Side-chain substitutions in a nanobody against a DUF5666 protein

An exposed β-strand poses a double chemical problem: its backbone offers hydrogen bonds of fixed geometry, while the surrounding side chains must be matched in shape and polarity. On this DUF5666 domain-containing protein from Pseudoalteromonas, those side chains are a mixture of aromatic, aliphatic and charged groups. All structures and outcomes described here are computed, not measured.

Target sequence: MAIPGLIRNFESDTPLPANRFVAADIGDFMATNATGIQSPILGVTEQGTDKKLRVDVVMTQLAPIELGGDFAGGEYAVSDSEGRAIPLDPAAHTEDTEIHVAGKVLEKGDAGTIVDIHIAPFVIIK

Starting nanobody: EVQLVESGGGLVQAGGSLRLFCAASGFTGSAHYMAWLRQAPGKRREWVAMIADEGDANYADSVKDRFTISRDNAKNTVSLQMNSLKPEDTAIYFCAAFIPDPYRPNVFHEHWGQGTQVTVSS

Structure prediction before any mutation:
Amino acid sequence: MAIPGLIRNFESDTPLPANRFVAADIGDFMATNATGIQSPILGVTEQGTDKKLRVDVVMTQLAPIELGGDFAGGEYAVSDSEGRAIPLDPAAHTEDTEIHVAGKVLEKGDAGTIVDIHIAPFVIIK
Amino acid sequence: EVQLVESGGGLVQAGGSLRLFCAASGFTGSAHYMAWLRQAPGKRREWVAMIADEGDANYADSVKDRFTISRDNAKNTVSLQMNSLKPEDTAIYFCAAFIPDPYRPNVFHEHWGQGTQVTVSS
Repeated sequence: MAIPGLIRNFESDTPLPANRFVAADIGDFMATNATGIQSPILGVTEQGTDKKLRVDVVMTQLAPIELGGDFAGGEYAVSDSEGRAIPLDPAAHTEDTEIHVAGKVLEKGDAGTIVDIHIAPFVIIK
Repeated sequence: EVQLVESGGGLVQAGGSLRLFCAASGFTGSAHYMAWLRQAPGKRREWVAMIADEGDANYADSVKDRFTISRDNAKNTVSLQMNSLKPEDTAIYFCAAFIPDPYRPNVFHEHWGQGTQVTVSS
């Protein structure tokens, strides 16, 4: 059962795949791919961009996210370079790094699979 | 100003147990997340356990089922019960807390304690 969240339509300057983190881009309702742990997370693409480079972004509650790493379930997630979820590792980053946490992956999953994330963005400033 | 003070470290034989404590002070409200990390000699610092203010805990695979993190939100304290200790658990253990930014919602500042030494002899 999917619990409906806020889904908003955005535009992108480039094609965006389904089930990936996206960041807000400059402009009204503009989205771009998330590229790493410092990318502010807007939400998760539902089906990716259409022919006119429009994309529906799930901004709240649950969304299916593609995993870029292995999850044990119940772990916080950040973006890899392709907008896939990888587990937060608080020890992995140097001083003065902003870490943009996207939310919590609710179930166990292997890299390359799609699982639900609870979208709840927050920022850790090191 | 924010201070984190760890205690409870020491020397213990393999198979033994220790309980670490950390008290965070110098801010208003509750830390969002509190964590334990460790650094062994000549190694990079690695995370050990993290606990959210609602009590949801996560553990590194190397300590899962042996360590238990818990917190007291009213006192801003976190503890780490370490059971079945192994020589590879020898490290300086650091407490970390993610302190709310006074102005920006959903922004937290990471602060660290000075560390407490845990030595596990074979």

Numbering is sequential along each chain and follows no antibody scheme. Every substitution is in the binder.

1. The first round puts phenylalanine in place of His32, a CDR1 residue with no steady target contact, and lysine in place of Val107, which lies in CDR3 against target Ile125. Predicted binding is weakened relative to the start, which remains the current lead. No reliable pose emerges, so contacts cannot explain the loss.

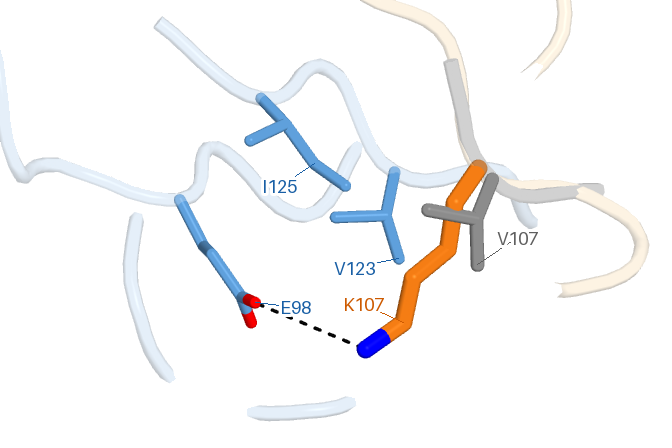
Lysine in place of Val107 near target Val123 and Ile125, with the old side chain gray, the new one orange and target residues blue. The close-ups each come from a single predicted structure, whose polar contacts are dashed; the discussion ignores those that don't recur across predictions.

2. CDR2 receives glutamine in place of Asp56, which forms a salt bridge with target Lys104, and histidine in place of Asn58, which hydrogen-bonds to the target's Gly74 backbone. The variant is modelled as neutral for binding and is set aside. Both new residues meet Gly74, and His58 keeps the hydrogen bond while reaching target Glu75, perhaps offsetting the lost salt bridge.

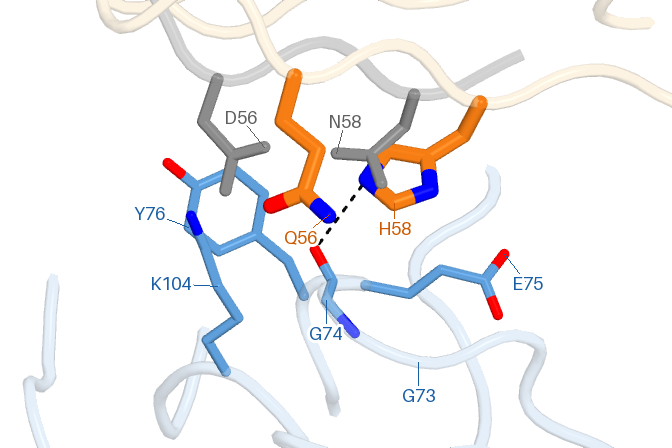
Glutamine in place of Asp56 and histidine in place of Asn58, with target Gly74, Glu75 and Lys104.

3. This round tests aspartate in place of Ala52, a CDR2 residue that only grazes target Tyr76, and tyrosine in place of Phe98, which rests on target Ile124 from CDR3. The computed verdict is improved binding, and the variant becomes the current lead. Asp52 forms a salt bridge with target Lys104, while Tyr98 stays on Ile124. Charge pairing is a plausible reason, but neither substitution is tested alone.

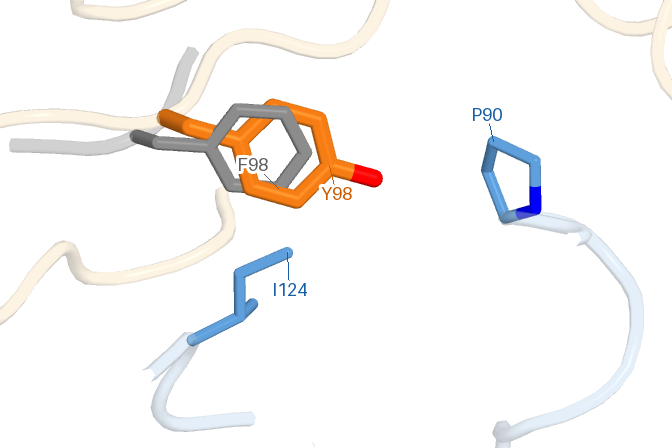
Tyrosine in place of Phe98, with target Pro90 and Ile124.

4. CDR3 takes tyrosine in place of both Val107, which touches target Ile125, and Phe108, which lies against target Phe122 and pairs backbones with target Val123 and Ile125. Predicted binding is improved relative to the current lead, and both substitutions are carried forward. Tyr108 preserves those contacts, Tyr107 extends onto Val123, and binder Arg44 and Arg104 gain salt bridges to target Asp89 and Glu98, respectively. Wider coverage of the strand may contribute.

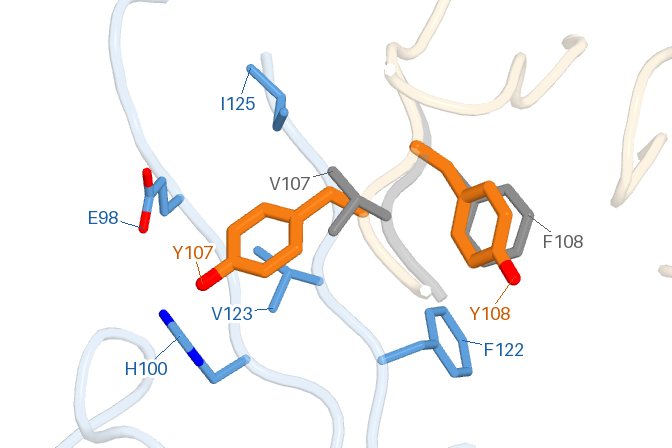
Tyrosine in place of Val107 and Phe108, with target Phe122, Val123 and Ile125.

5. CDR1 carries leucine in place of Tyr33, whose ring meets target Phe122. The change is modelled as stabilizing for binding and joins the current lead. Leu33 only brushes target Tyr76 and Leu88, but binder His32 now reaches Phe122, and binder Asp52 hydrogen-bonds to Tyr76. The smaller side chain probably lets its neighbours settle more favorably, although some contacts, including the binder's Arg44 salt bridge, disappear.

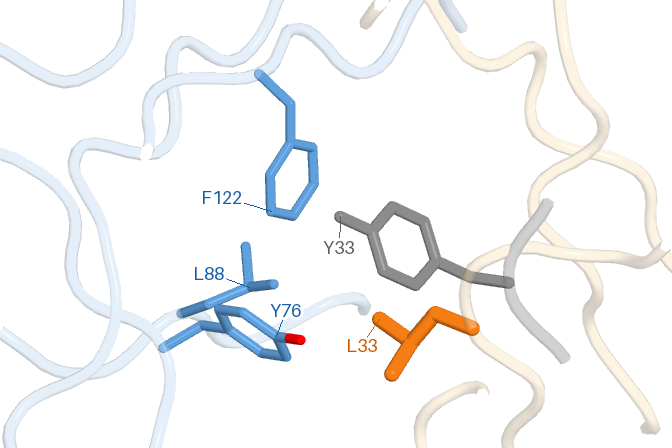
Leucine in place of Tyr33, with target Tyr76, Leu88 and Phe122.

6. Next come proline in place of His32 and phenylalanine in place of Tyr108, two residues that contact target Phe122. The computed verdict is greatly reduced binding, and the current lead stands. Phe108 retains its contacts, but Pro32 has no steady partner, the pose shifts, and binder Asp52 loses its hydrogen bond to target Tyr76. Proline's constrained backbone may distort CDR1.

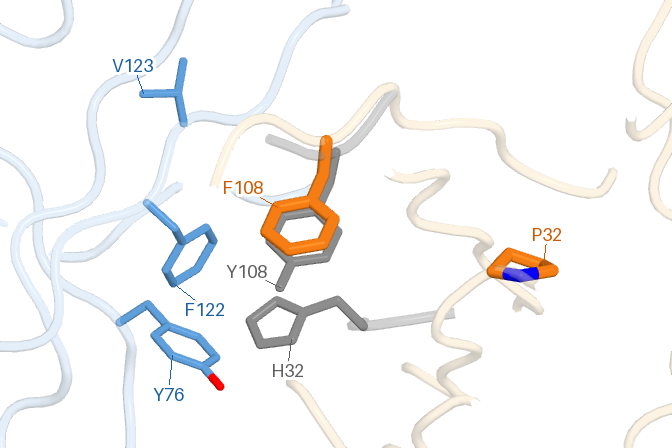
Proline in place of His32 and phenylalanine in place of Tyr108, with target Tyr76, Phe122 and Val123.

7. This variant has isoleucine in place of Tyr108, beside target Phe122, and phenylalanine in place of Glu110, the CDR3 residue salt-bridged to target Lys126. Predicted binding is sharply weakened relative to the current lead, so neither is kept. Backbone pairing survives, Ile108 adds target Ile124 and Phe110 meets target His93, but the salt bridge is gone. The missing charge, the missing ring at binder position 108, or both could be responsible.

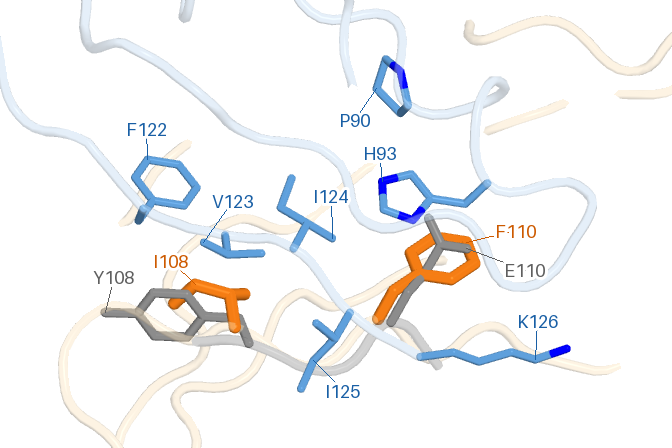
Isoleucine in place of Tyr108 and phenylalanine in place of Glu110, with target His93, Phe122, Ile124 and Lys126.

8. The round restores valine in place of Tyr107, which covers target Val123 and Ile125, and phenylalanine in place of Tyr108, which adjoins target Phe122. The pair is modelled as neutral for binding, and the tyrosines stay. Only the side-chain contact with Val123 is lost. The benefit seen in round 4 may therefore depend on context, since binder position 33 has changed in between.

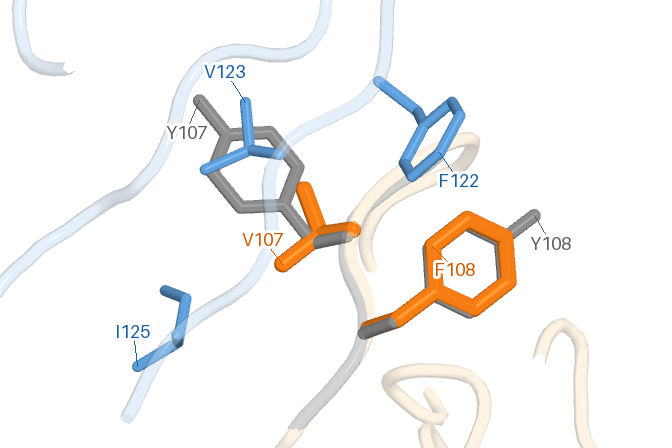
Valine in place of Tyr107 and phenylalanine in place of Tyr108, with target Phe122, Val123 and Ile125.

9. Tryptophan in place of Leu33, which skims target Tyr76 and Leu88, accompanies glutamine in place of Asn106, a CDR3 residue touching target Phe122 and the Val123 backbone. The computed verdict is reduced binding, and both are dropped. Gln106 keeps the same contacts, while Trp33 presses on Tyr76 and Phe122, where binder Asp52 and His32 lose their packing. Crowding would agree with round 5, though glutamine may share the cost.

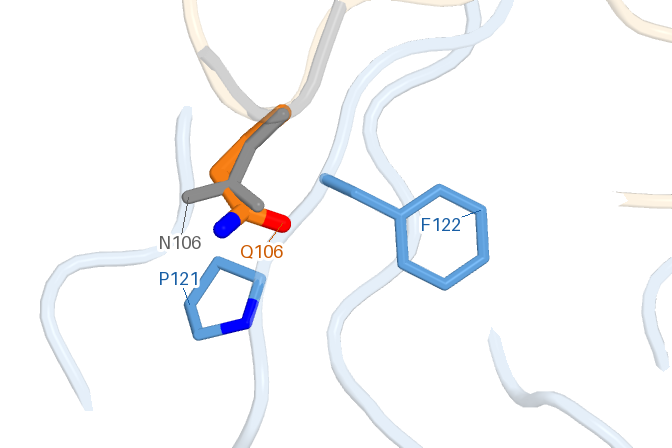
Glutamine in place of Asn106, with target Pro121 and Phe122.

10. CDR2 takes alanine in place of Asp56, a partner of target Lys104, and serine in place of Asn58, which engages target Gly74 and Glu75. Predicted binding is about unchanged relative to the current lead, which is retained. Both short side chains scarcely reach those partners, suggesting that this salt bridge and hydrogen bond add little net stability.

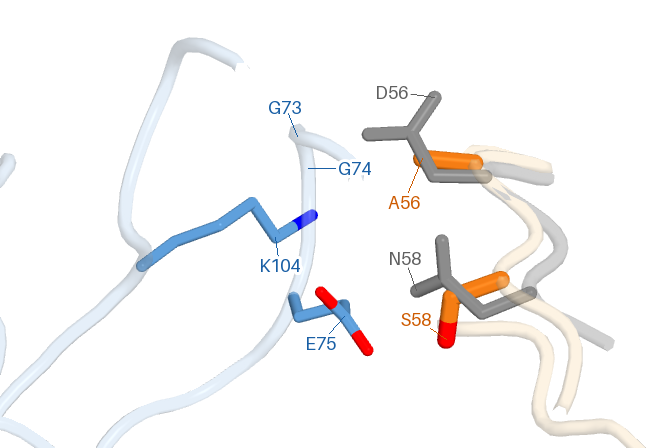
Alanine in place of Asp56 and serine in place of Asn58, with target Gly74, Glu75 and Lys104.

11. Arginine in place of Asn58, beside target Gly74 and Glu75, is paired with valine in place of Asn106, beside target Phe122 and Val123. The variant is modelled as destabilizing for binding and is not adopted. Arg58 adds a hydrogen bond to the target's Gly73 backbone and Val106 keeps the existing contacts, so the loss has no evident contact explanation.

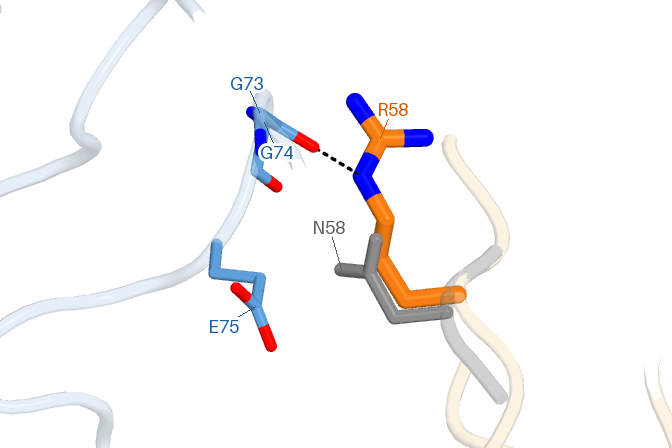
Arginine in place of Asn58, with target Gly73, Gly74 and Glu75.

12. The sole substitution is tryptophan in place of Asp56, which pairs with target Lys104. The computed verdict is essentially unchanged binding, and aspartate stays. Trp56 exchanges the salt bridge for contact with target Gly74. As in rounds 2 and 10, this charge seems dispensable, here possibly because binder Asp52 also serves Lys104.

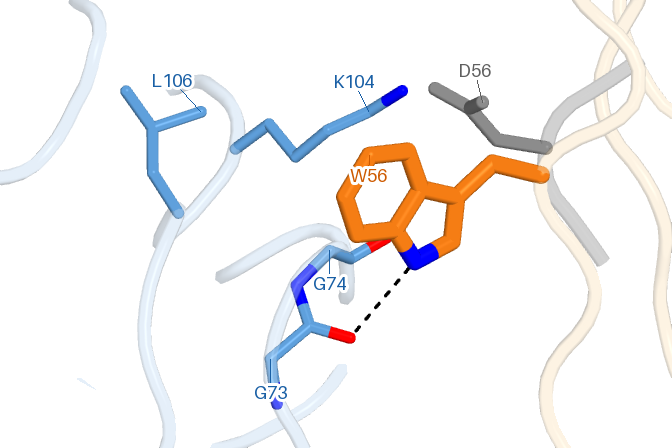
Tryptophan in place of Asp56, with target Gly74 and Lys104.

13. This round tries leucine in place of Glu110, which lies along target Lys126 and pairs with its charge. Predicted binding is weakened relative to the current lead, so glutamate remains. Leu110 keeps the backbone bond to target Ile125 and touches target His93, but leaves Lys126. Nonpolar contact apparently cannot replace that pairing, consistent with round 7.

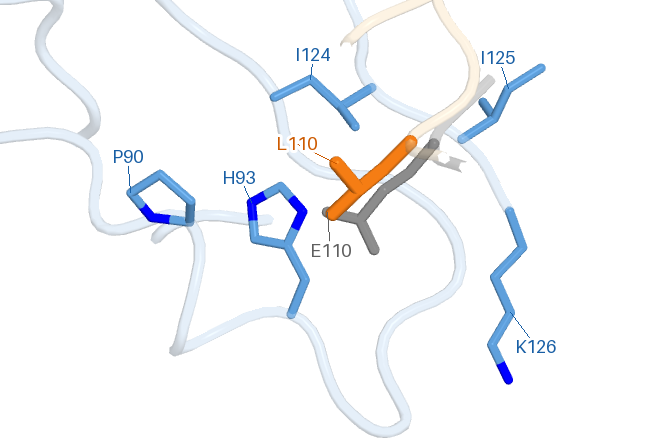
Leucine in place of Glu110, with target His93, Ile125 and Lys126.

14. Threonine in place of Asn58, which meets target Gly74 and Glu75, comes with tryptophan in place of Tyr108, against target Phe122. The combination is modelled as destabilizing for binding and is discarded. Thr58 loses the Gly74 hydrogen bond, Trp108 spreads onto target Tyr76 and Ile124, and binder Asp52 loses its hold on Tyr76. The larger ring may intrude on Asp52, although its effect is not isolated.

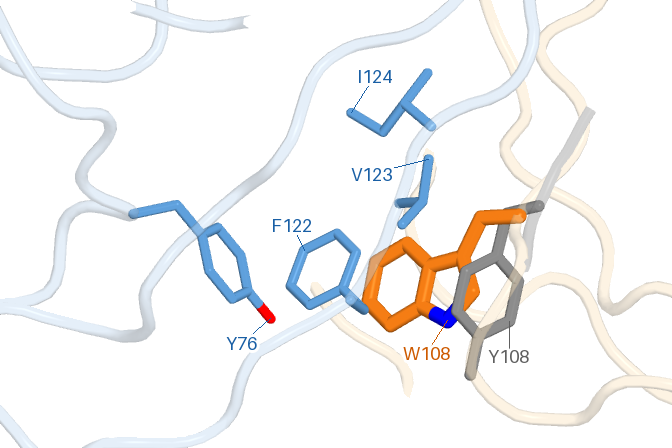
Tryptophan in place of Tyr108, with target Tyr76, Phe122 and Ile124.

15. Phenylalanine in place of Tyr108, the neighbour of target Phe122, is tested alone. The computed verdict is nearly unchanged binding, and tyrosine is retained. Phe108 makes the same ring and backbone contacts, so the hydroxyl appears unimportant. This points to proline as the likely source of the large loss in round 6.

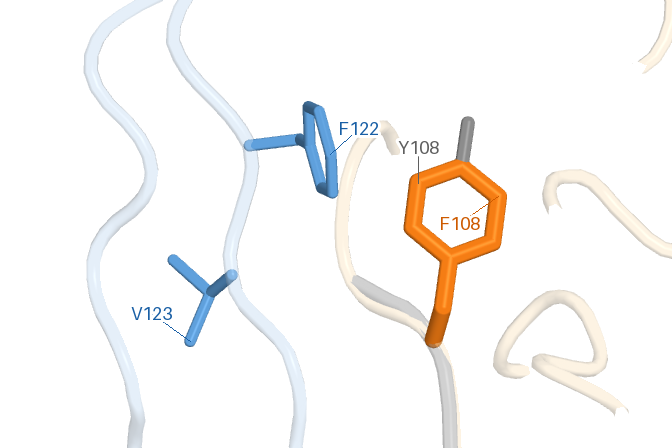
Phenylalanine in place of Tyr108, with target Phe122 and Val123.

The best design overall is that of round 5, which carries Leu33, Asp52, Tyr98, Tyr107 and Tyr108. It is predicted to bind far better than the start, through a confidently modelled interface.

Final sequence: EVQLVESGGGLVQAGGSLRLFCAASGFTGSAHLMAWLRQAPGKRREWVAMIDDEGDANYADSVKDRFTISRDNAKNTVSLQMNSLKPEDTAIYFCAAYIPDPYRPNYYHEHWGQGTQVTVSS

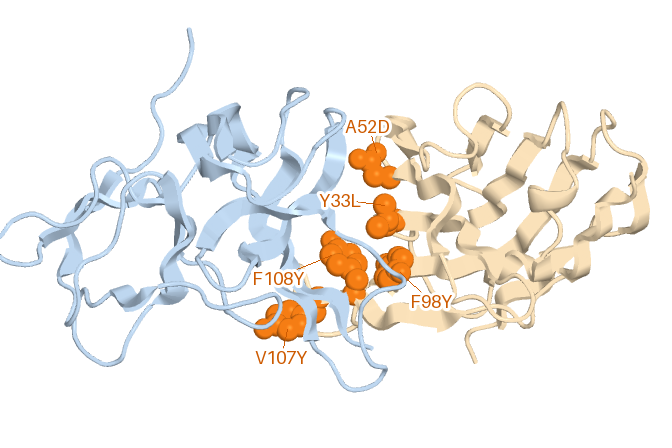
The whole final complex, with the target pale blue, the binder pale orange and side chains that differ from the start as orange spheres.

The predictions favor a binder whose CDR3 residues 106, 108 and 110 pair backbones with target Val123 and Ile125. Along this stretch they prefer phenylalanine or tyrosine at 108, against target Phe122, and glutamate at 110, opposite target Lys126. Binder Tyr98, Tyr107 and His109 cover the strand's aliphatic side chains, while binder Leu37, Trp47 and Met50 gather around target Pro90.

In the other binder loops, the predictions favor leucine over a large ring at 33, histidine over proline at 32 and, less certainly, aspartate at 52 facing target Tyr76 and Lys104. Binder position 56 is permissive, and 58 accepts histidine or serine in the pairs tested. The changes to avoid are proline at 32, a nonpolar residue at 110 and, on evidence from paired substitutions only, tryptophan at 33 or 108, isoleucine at 108, and glutamine or valine at 106.